Substitutions in a nanobody against an Actinomycetota prevent-host-death protein

The nanobody covers a surface of the prevent-host-death protein where a helical stretch rich in acidic residues lies beside strands and loops bearing both charged and nonpolar side chains. All structures here are computed, and every verdict on binding comes from a prediction rather than a measurement.

Target sequence: MSAVHFESYTEARTHLKELLDAADEGRVATVRRASGCAAVVDVERLRRYLSSVCSSKAEVVAEADGWSIFIPGLPIAADGSTFDDAVNEMVDALREYADDWQERLRLAPNHQDNWGLVQLIALSDDRQLVDWLVGVQR

Starting nanobody: QVQLVESGGGMVQPGGSLRLSCAASGFTVSDAWMSWVRRAPGKGPEWVSTIRARSGKTNYADSVKGRFTISRDNAKNTLYLQMNSLKPEDTALYYCAAEIIETAEQHWGQGTQVTVSS

Here is the predicted structure of the unmutated complex.
């Protein structure tokens, strides 16, 4: 029912099962560290939330000889001779972009506009990313 | 200071060719996702082509695939767009754009005009 919080790494380690069980149940689960406060969150709950707030703004263009997909305002684009080929190439482009972003996050302050997108990509399997992309096609 | 300078635009007849250049300074072209975007009269921006930073993979809008080729020359720190079999509908202001991996900065050039007409 209530939130779970531990004031130190050592305390959280001793009660790790309780922390993880709270996260699984959708309760607030947090640990204080010297560097700040961390949360443990169920992956599927977080992914679904991020999917709802990070709308895919992908634009799909069909022409006689193939398909193009791009996201306005970002350098992410793909093409293919079939719709499925273009979508699969787009998933590949998204993963490469997120990997490049993760390297930037280690070296620079977080960029809030892209943090959610990068987390969503990292927490999604290929089918989930395809579903997310196709949802904006309409 | 990051700077992108496009050149190579001009007037050509249908079926002709042009090569656009985008000279980059302040960063290395292979450390950025780089794109060509065009804006035709009375229309919004249209994505043309992208080259990825790490892999160097290229992608093209279907309207230009087979006719345009994006490439980069790391020694000259320059992005190119080779445009063949040009059509009147390719008439636009062509911009070079970059998103630099290490800084997350997005930069655009001033654009170079391409006009395809008889």
């Amino acid at each position: 029912m209530s939130a779970v919080h531990f004031e130190s790494y050592t305390e959280a380690r001793t009660h790790l099962k309780e922390l993880l069980d709270a996260a699984d149940e959708g309760r607030v689960a947090t640990v204080r560290r010297a560097s700040g406060c961390a949360a443990v969150v169920d992956v599927e709950r977080l992914r679904r939330y991020l999917s709802s707030v990070c709308s895919s703004k992908a634009e799909v263009v069909a022409e006689a000889d193939g398909w193009s997909i791009f996201i306005p305002g970002l350098p992410i684009a793909a093409d293919g001779s079939t719709f499925d080929d273009a979508v699969n190439e787009m998933v590949d482009a998204l993963r490469e972009y997120a990997d490049d972003w993760q390297e930037r996050l280690r070296l620079a302050p977080n960029h809030q506009d892209n943090w959610g997108l990068v987390q969503l990509i990292a927490l999604s399997d290929d089918r989930q990313l395809v579903d997310w992309l196709v949802g904006v096609q309409r | 200071q990051v700077q992108l300078v496009e050149s190579g635009g001009g007037m050509v007849q249908p079926g002709g060719s042009l090569r656009l250049s985008c000279a980059a300074s302040g960063f290395t072209v292979s450390d950025a996702w780089m794109s060509w975007v065009r804006r035709a009269p009375g229309k919004g921006p249209e994505w043309v082509s992208t080259i990825r930073a790490r892999s160097g993979k290229t992608n093209y809008a279907d309207s230009v695939k087979g006719r345009f080729t994006i490439s980069r020359d790391n020694a000259k720190n320059t992005l190119y767009l080779q445009m063949n079999s040009l059509k009147p509908e390719d008439t636009a202001l062509y911009y070079c754009a970059a998103e630099i991996i290490e800084t997350a900065e997005q930069h655009w050039g001033q654009g170079t005009q391409v006009t395809v007409s008889s």

Residues are numbered sequentially along each chain, not by an antibody scheme. Each trial alters the parent sequence, meaning the best design so far, and is compared with it.

1. What happens when the binder takes p.Asn59Trp in CDR2 and p.Ala104Met in CDR3? It ranks far worse. In the parent sequence, Asn59 lies against target Ala77 and Ala78 and hydrogen-bonds to Asp79, while binder Ala104 rests on target Trp101. The variant cannot be placed reliably on the target. Both new side chains are larger, so crowding is plausible, but this trial cannot separate their effects.

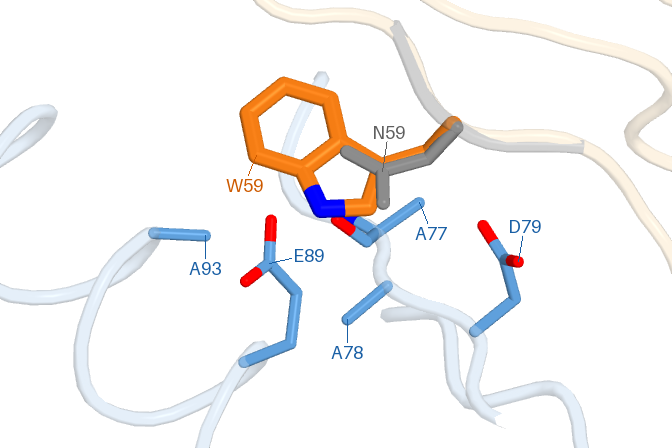
The p.Asn59Trp site, with the old side chain in gray, the new one in orange, and target residues including Ala77, Ala78 and Asp79 in blue. Here and below, any dashes link polar atoms that lie close in one sampled model; the text counts only contacts that most of the models share.

2. How does p.Glu102Gln in CDR3 fare? It ranks better and is carried forward. Binder Glu102 only grazes target Arg104 and Ala108, whereas Gln102 settles against Arg104. Elsewhere, binder Asn59 gains a hydrogen bond to target Glu89. Glutamine keeps the reach of glutamate without its charge, which may suit a largely acidic surface despite the nearby arginine.

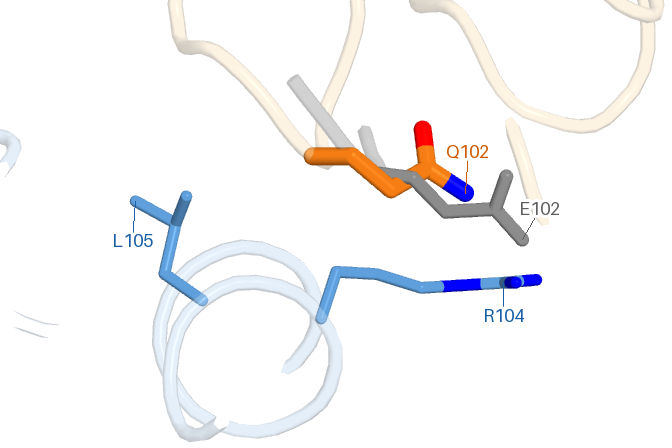
The p.Glu102Gln substitution beside target Arg104 and Leu105.

3. What follows from pairing p.Glu99Leu with p.Ala104Gly in CDR3? The variant is expected to be a weaker binder. Leu99 keeps the glutamate's contacts with target Pro75 and Tyr97 and adds His111, but cannot hydrogen-bond to Tyr97. Binder Ala104 brushes target Trp101 and Asn114, while Gly104 makes backbone hydrogen bonds to Asn110 and His111. Binder Asn59 also loses its bond to target Glu89, and the gains apparently fall short of the losses.

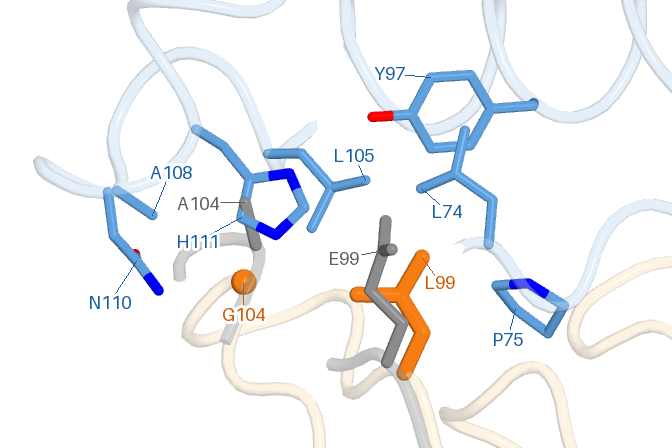
The p.Glu99Leu and p.Ala104Gly sites with target Pro75, Tyr97, Asn110 and His111.

4. Where does a CDR3 carrying p.Ile100Val, p.Ile101Leu and p.Gln106Asp leave the design? It ranks worse. Binder position 100 has no lasting target contact with either side chain. Ile101 lies against target Asp100 and Arg104, and binder Gln106 hydrogen-bonds to the backbone of target Gly73, but neither replacement finds a steady partner. Binder Glu99 also loses its hold on target Tyr97, suggesting a wider disturbance of the loop.

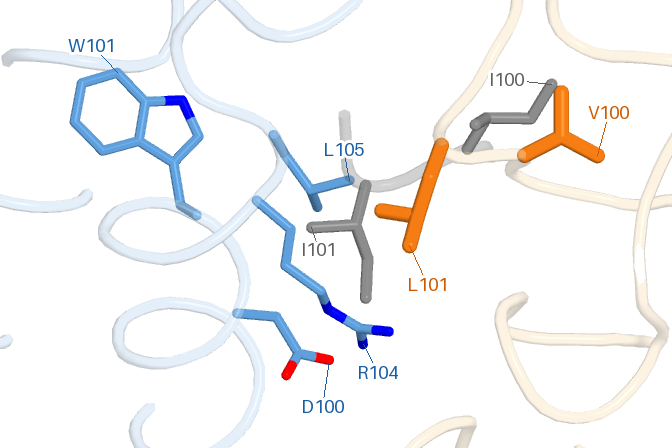
The p.Ile101Leu and p.Ile100Val sites with target Asp100, Trp101, Arg104 and Leu105.

5. What if only p.Ile101Leu and p.Gln106Asp are made? This design also ranks worse. The binder shifts on the target, with Leu101 meeting target Pro72 and Gly73 in place of Asp100 and Arg104. Binder Asp106 loses the bond to Gly73 and gains nothing steady. New contacts form, including binder Trp33 with target Ile76, but the hydrogen bond from binder Glu99 to target Tyr97 is among those lost. The pair is thus unfavorable here even without the valine.

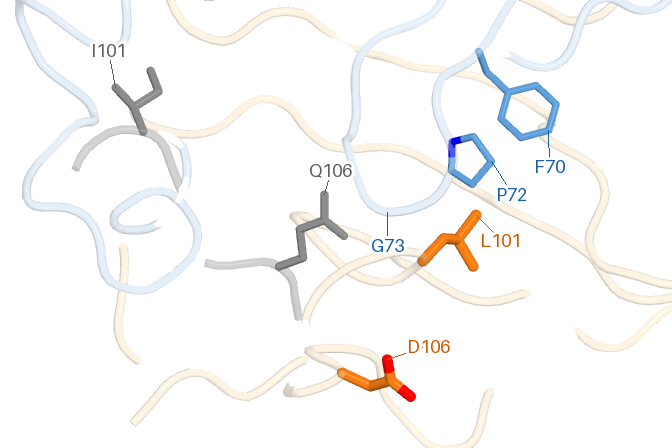
The p.Ile101Leu and p.Gln106Asp sites with target Phe70, Pro72 and Gly73.

6. What does p.Glu99Leu do by itself? A weaker binder is expected. Leucine still touches target Pro75 and Tyr97 but gives up the hydrogen bond to the tyrosine. Binder Trp33 and Ile101 gain contacts with target Ile76 and Leu105, respectively, while binder Lys57 loses its salt bridge to target Asp92. In this background, the extra nonpolar contact seems not to repay the lost polar bonds.

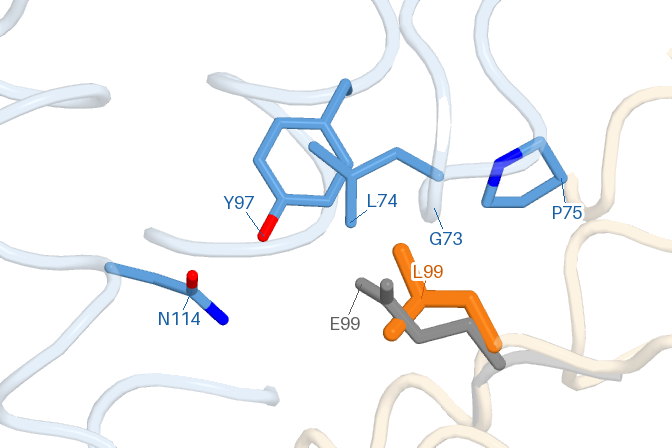
The p.Glu99Leu substitution near target Leu74, Pro75 and Tyr97.

7. How do p.Arg52Asp and p.Arg54Asn in CDR2 combine with p.Thr103Leu in CDR3? The result ranks far worse. In the parent sequence, Arg52 forms salt bridges with target Glu89, Asp92 and Glu96, and Arg54 with target Asp100 and Glu103. Binder Thr103 only skims target Leu105 and His111. No dependable complex is predicted for the variant. Removing two positive charges and adding a negative one opposite an acidic helix is a likely cause, though no substitution is isolated.

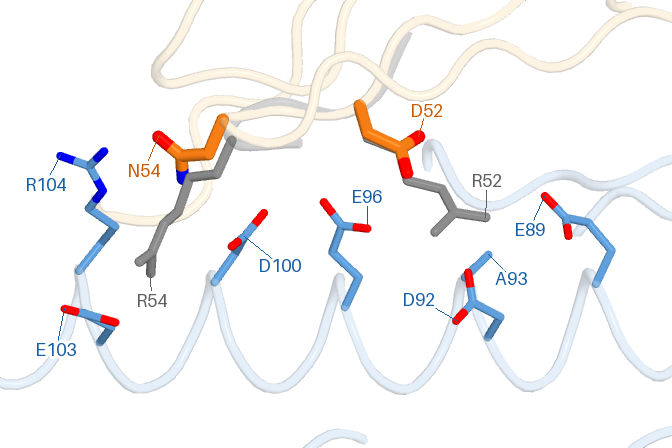
The p.Arg52Asp and p.Arg54Asn sites with target Glu89, Asp92, Glu96, Asp100 and Glu103.

8. What comes of p.Thr50Asn and p.Arg54Leu in CDR2 with p.Gln106Leu in CDR3? The design is expected to be a much weaker binder, and its placement is uncertain. Binder Thr50 has only slight contact with target Pro75 and Ala77. Leucine side chains can reproduce neither the salt bridges of binder Arg54 nor the hydrogen bond from Gln106 to target Gly73. Lost charge pairing may contribute, but any of the three changes could matter.

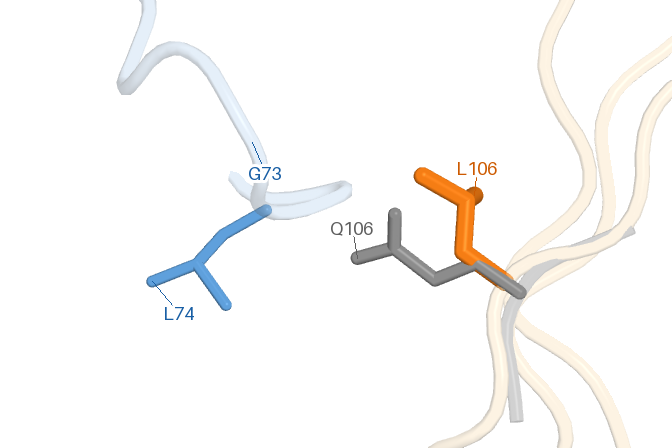
The p.Gln106Leu substitution beside target Gly73 and Leu74.

9. How does the design respond to p.Trp33Ser in CDR1? It ranks far worse, with no trustworthy bound arrangement. The binder's tryptophan lies against target Pro75, Glu96 and Tyr97 and hydrogen-bonds to Asp100, spanning loop and helix. Serine is probably too small to fill that space or reach the same partner.

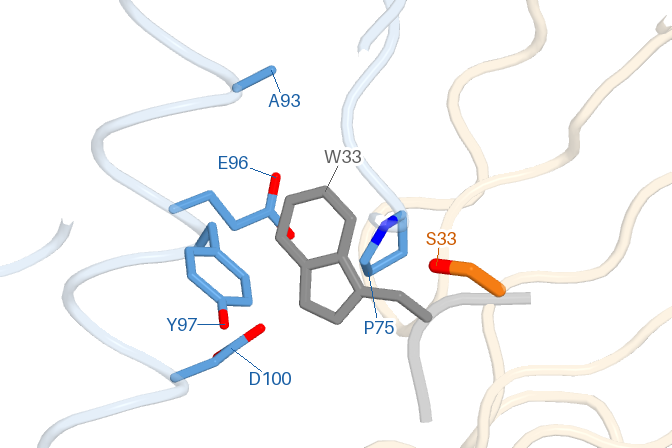
The p.Trp33Ser substitution among target Pro75, Glu96, Tyr97 and Asp100.

10. What is the effect of p.Arg52Leu alone in CDR2? A much weaker binder is expected. Besides its salt bridges, binder Arg52 lies along target Asp92, Ala93 and Glu96, whereas the leucine variant has no reliable position on the target. A shorter, uncharged side chain apparently cannot stand in for arginine at this cluster of carboxylates.

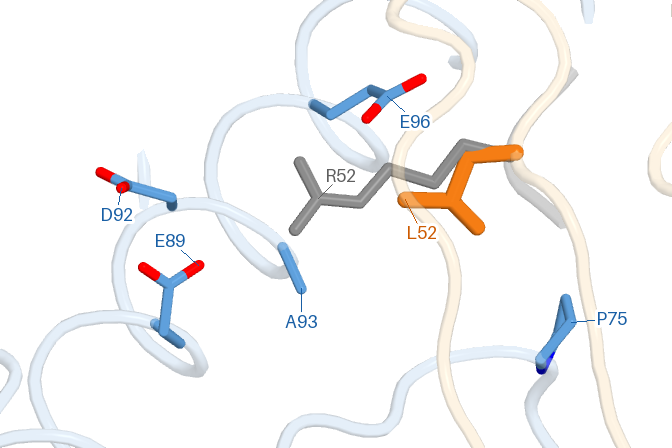
The p.Arg52Leu substitution facing target Glu89, Asp92, Ala93 and Glu96.

11. What happens when p.Glu99Leu, p.Ile101Leu and p.Gln106Asp come together in CDR3? The combination ranks better and becomes the parent sequence. Leu99 keeps target Pro75 and exchanges Tyr97 for Leu105 and His111. Binder Leu101 retains target Asp100 and Arg104 and adds Leu105, while binder Asp106 hydrogen-bonds to target Asn110 and His111 instead of Gly73. Binder Arg54 also gains contacts with target Glu96 and a salt bridge to Asp99. The same substitutions rank worse when split between trials 5 and 6, so they appear to cooperate, perhaps by seating the loop around target Leu105.

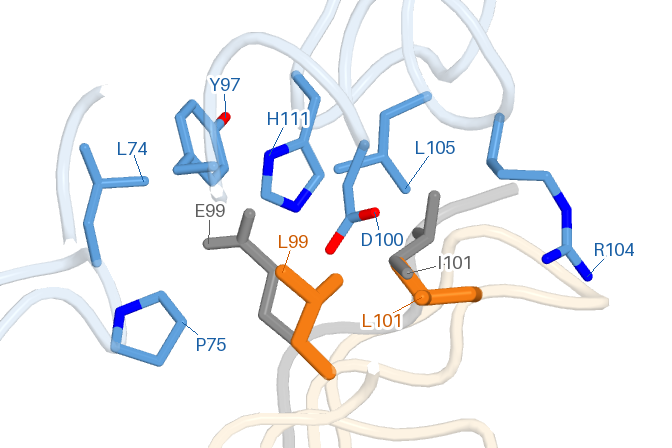
The p.Glu99Leu and p.Ile101Leu sites with target Pro75, Arg104, Leu105 and His111.

12. How does p.Asn59Trp fare on its own in this background? It ranks far worse and yields no dependable complex. Binder Asn59 fits against the target strand at Ala77 and Ala78 while bonding to Asp79. A bulky indole probably cannot fit there and preserve that bond, which could also account for trial 1.

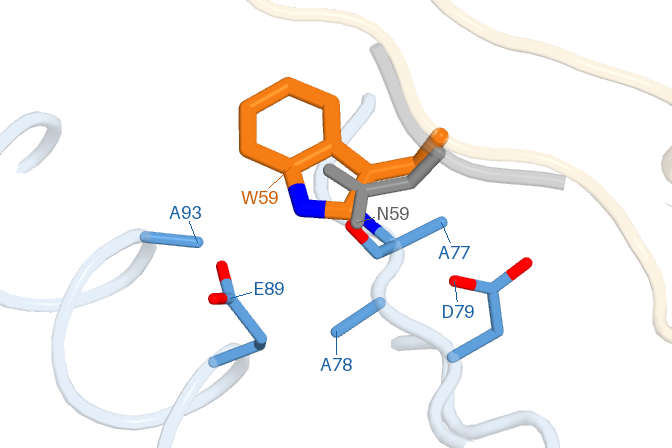
The p.Asn59Trp substitution beside target Ala77, Ala78 and Asp79.

13. What results from p.Ala53Leu in CDR2 with p.Asp106Ser in CDR3? The variant is expected to be a much weaker binder, and its contacts cannot be assigned with confidence. In the parent sequence, Ala53 just reaches target Glu96, and Asp106 bonds to target Asn110 and His111. Leucine might crowd CDR2 between its arginines, or the shorter, neutral serine might fail to hold the target loop. The trial does not distinguish these possibilities.

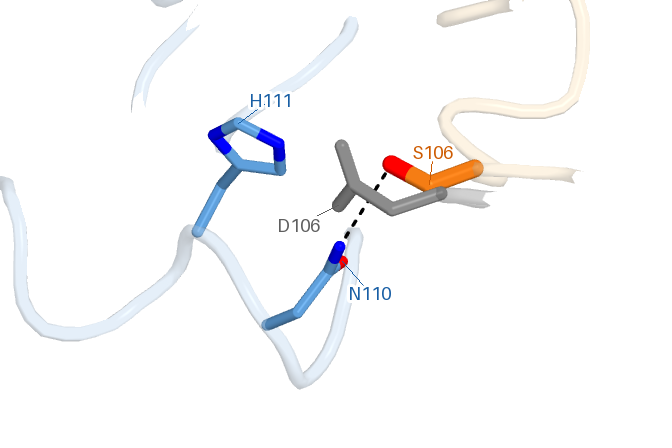
The p.Asp106Ser substitution with target Asn110 and His111.

14. Where do p.Ile100Val and p.Ala104Gly in CDR3 take the design? It ranks better, and both are carried forward. Neither isoleucine nor valine at binder position 100 touches the target steadily. Binder Ala104 rests on target Leu105, whereas Gly104 only brushes Leu105, Ala108 and His111. These contacts do not explain the gain, and neither substitution can be credited alone.

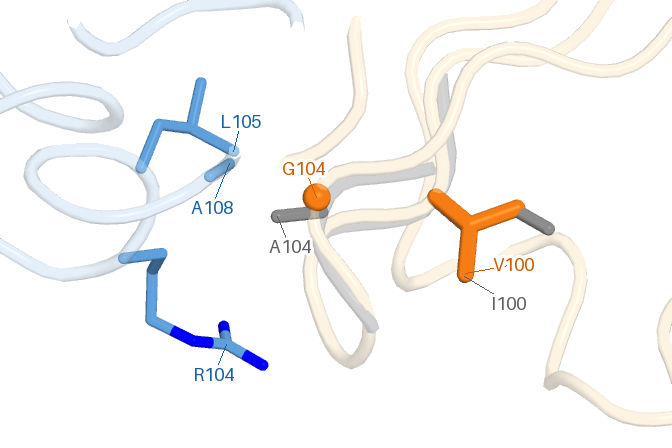
The p.Ala104Gly and p.Ile100Val sites with target Arg104, Leu105 and Ala108.

15. What do p.Leu101Ile, p.Gly104Ala and p.Asp106Arg do together in CDR3? The design ranks far worse. The binder shifts, with Ile101 keeping target Asp100 and Arg104 but losing Leu105, and binder Ala104 meeting target His111 and Asn114. Binder Arg106 contacts target Gly73 and Leu74 in place of Asn110 and His111. Despite some gains in CDR1 and CDR2, binder Leu99 also leaves target Leu105 and His111, suggesting that the arrangement from trial 11 comes undone.

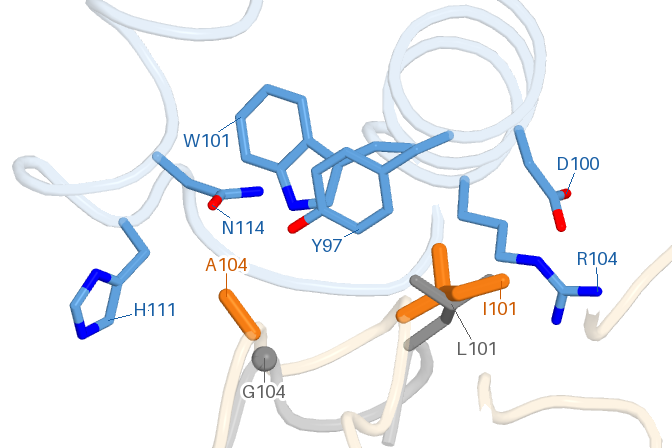
The p.Leu101Ile and p.Gly104Ala sites with target Asp100, Arg104, His111 and Asn114.

The best design overall comes from trial 14 and carries p.Glu99Leu, p.Ile100Val, p.Ile101Leu, p.Glu102Gln, p.Ala104Gly and p.Gln106Asp. It ranks far better than the starting nanobody, and its interface is predicted with confidence.

Final nanobody: QVQLVESGGGMVQPGGSLRLSCAASGFTVSDAWMSWVRRAPGKGPEWVSTIRARSGKTNYADSVKGRFTISRDNAKNTLYLQMNSLKPEDTALYYCAALVLQTGEDHWGQGTQVTVSS

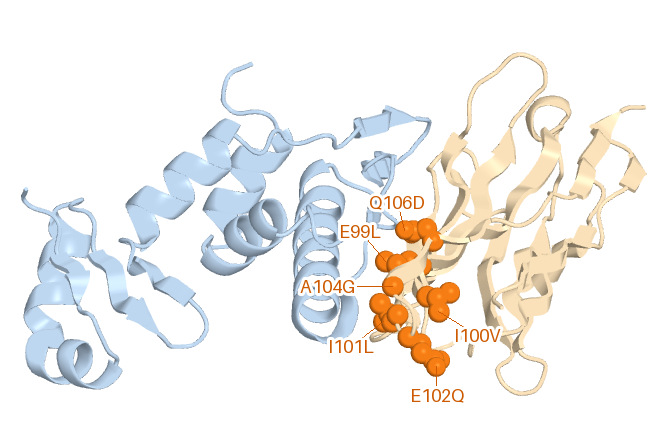
The whole final complex, with the target in pale blue, the binder in pale orange, and side chains that differ from the start as orange spheres.

Against this target, the predictions favor positive charge facing the acidic helix, supplied by binder Arg52 and Arg54, although only Arg52 is tested alone. They also favor a large aromatic hydrogen-bond donor at binder position 33, as tryptophan provides, and a compact polar residue, Asn59, against the target strand.

In CDR3, they favor Leu99, Leu101 and Asp106 as a set, with the leucines on target Leu105 and the aspartate bonded to target Asn110 and His111. Neutral glutamine is preferred to glutamate at binder position 102, and the smaller Val100 and Gly104 help as a pair once that set is present. The changes to avoid are shrinking Trp33, stripping charge from the CDR2 arginines, putting a bulky ring at position 59, and installing only part of the cooperating CDR3 set.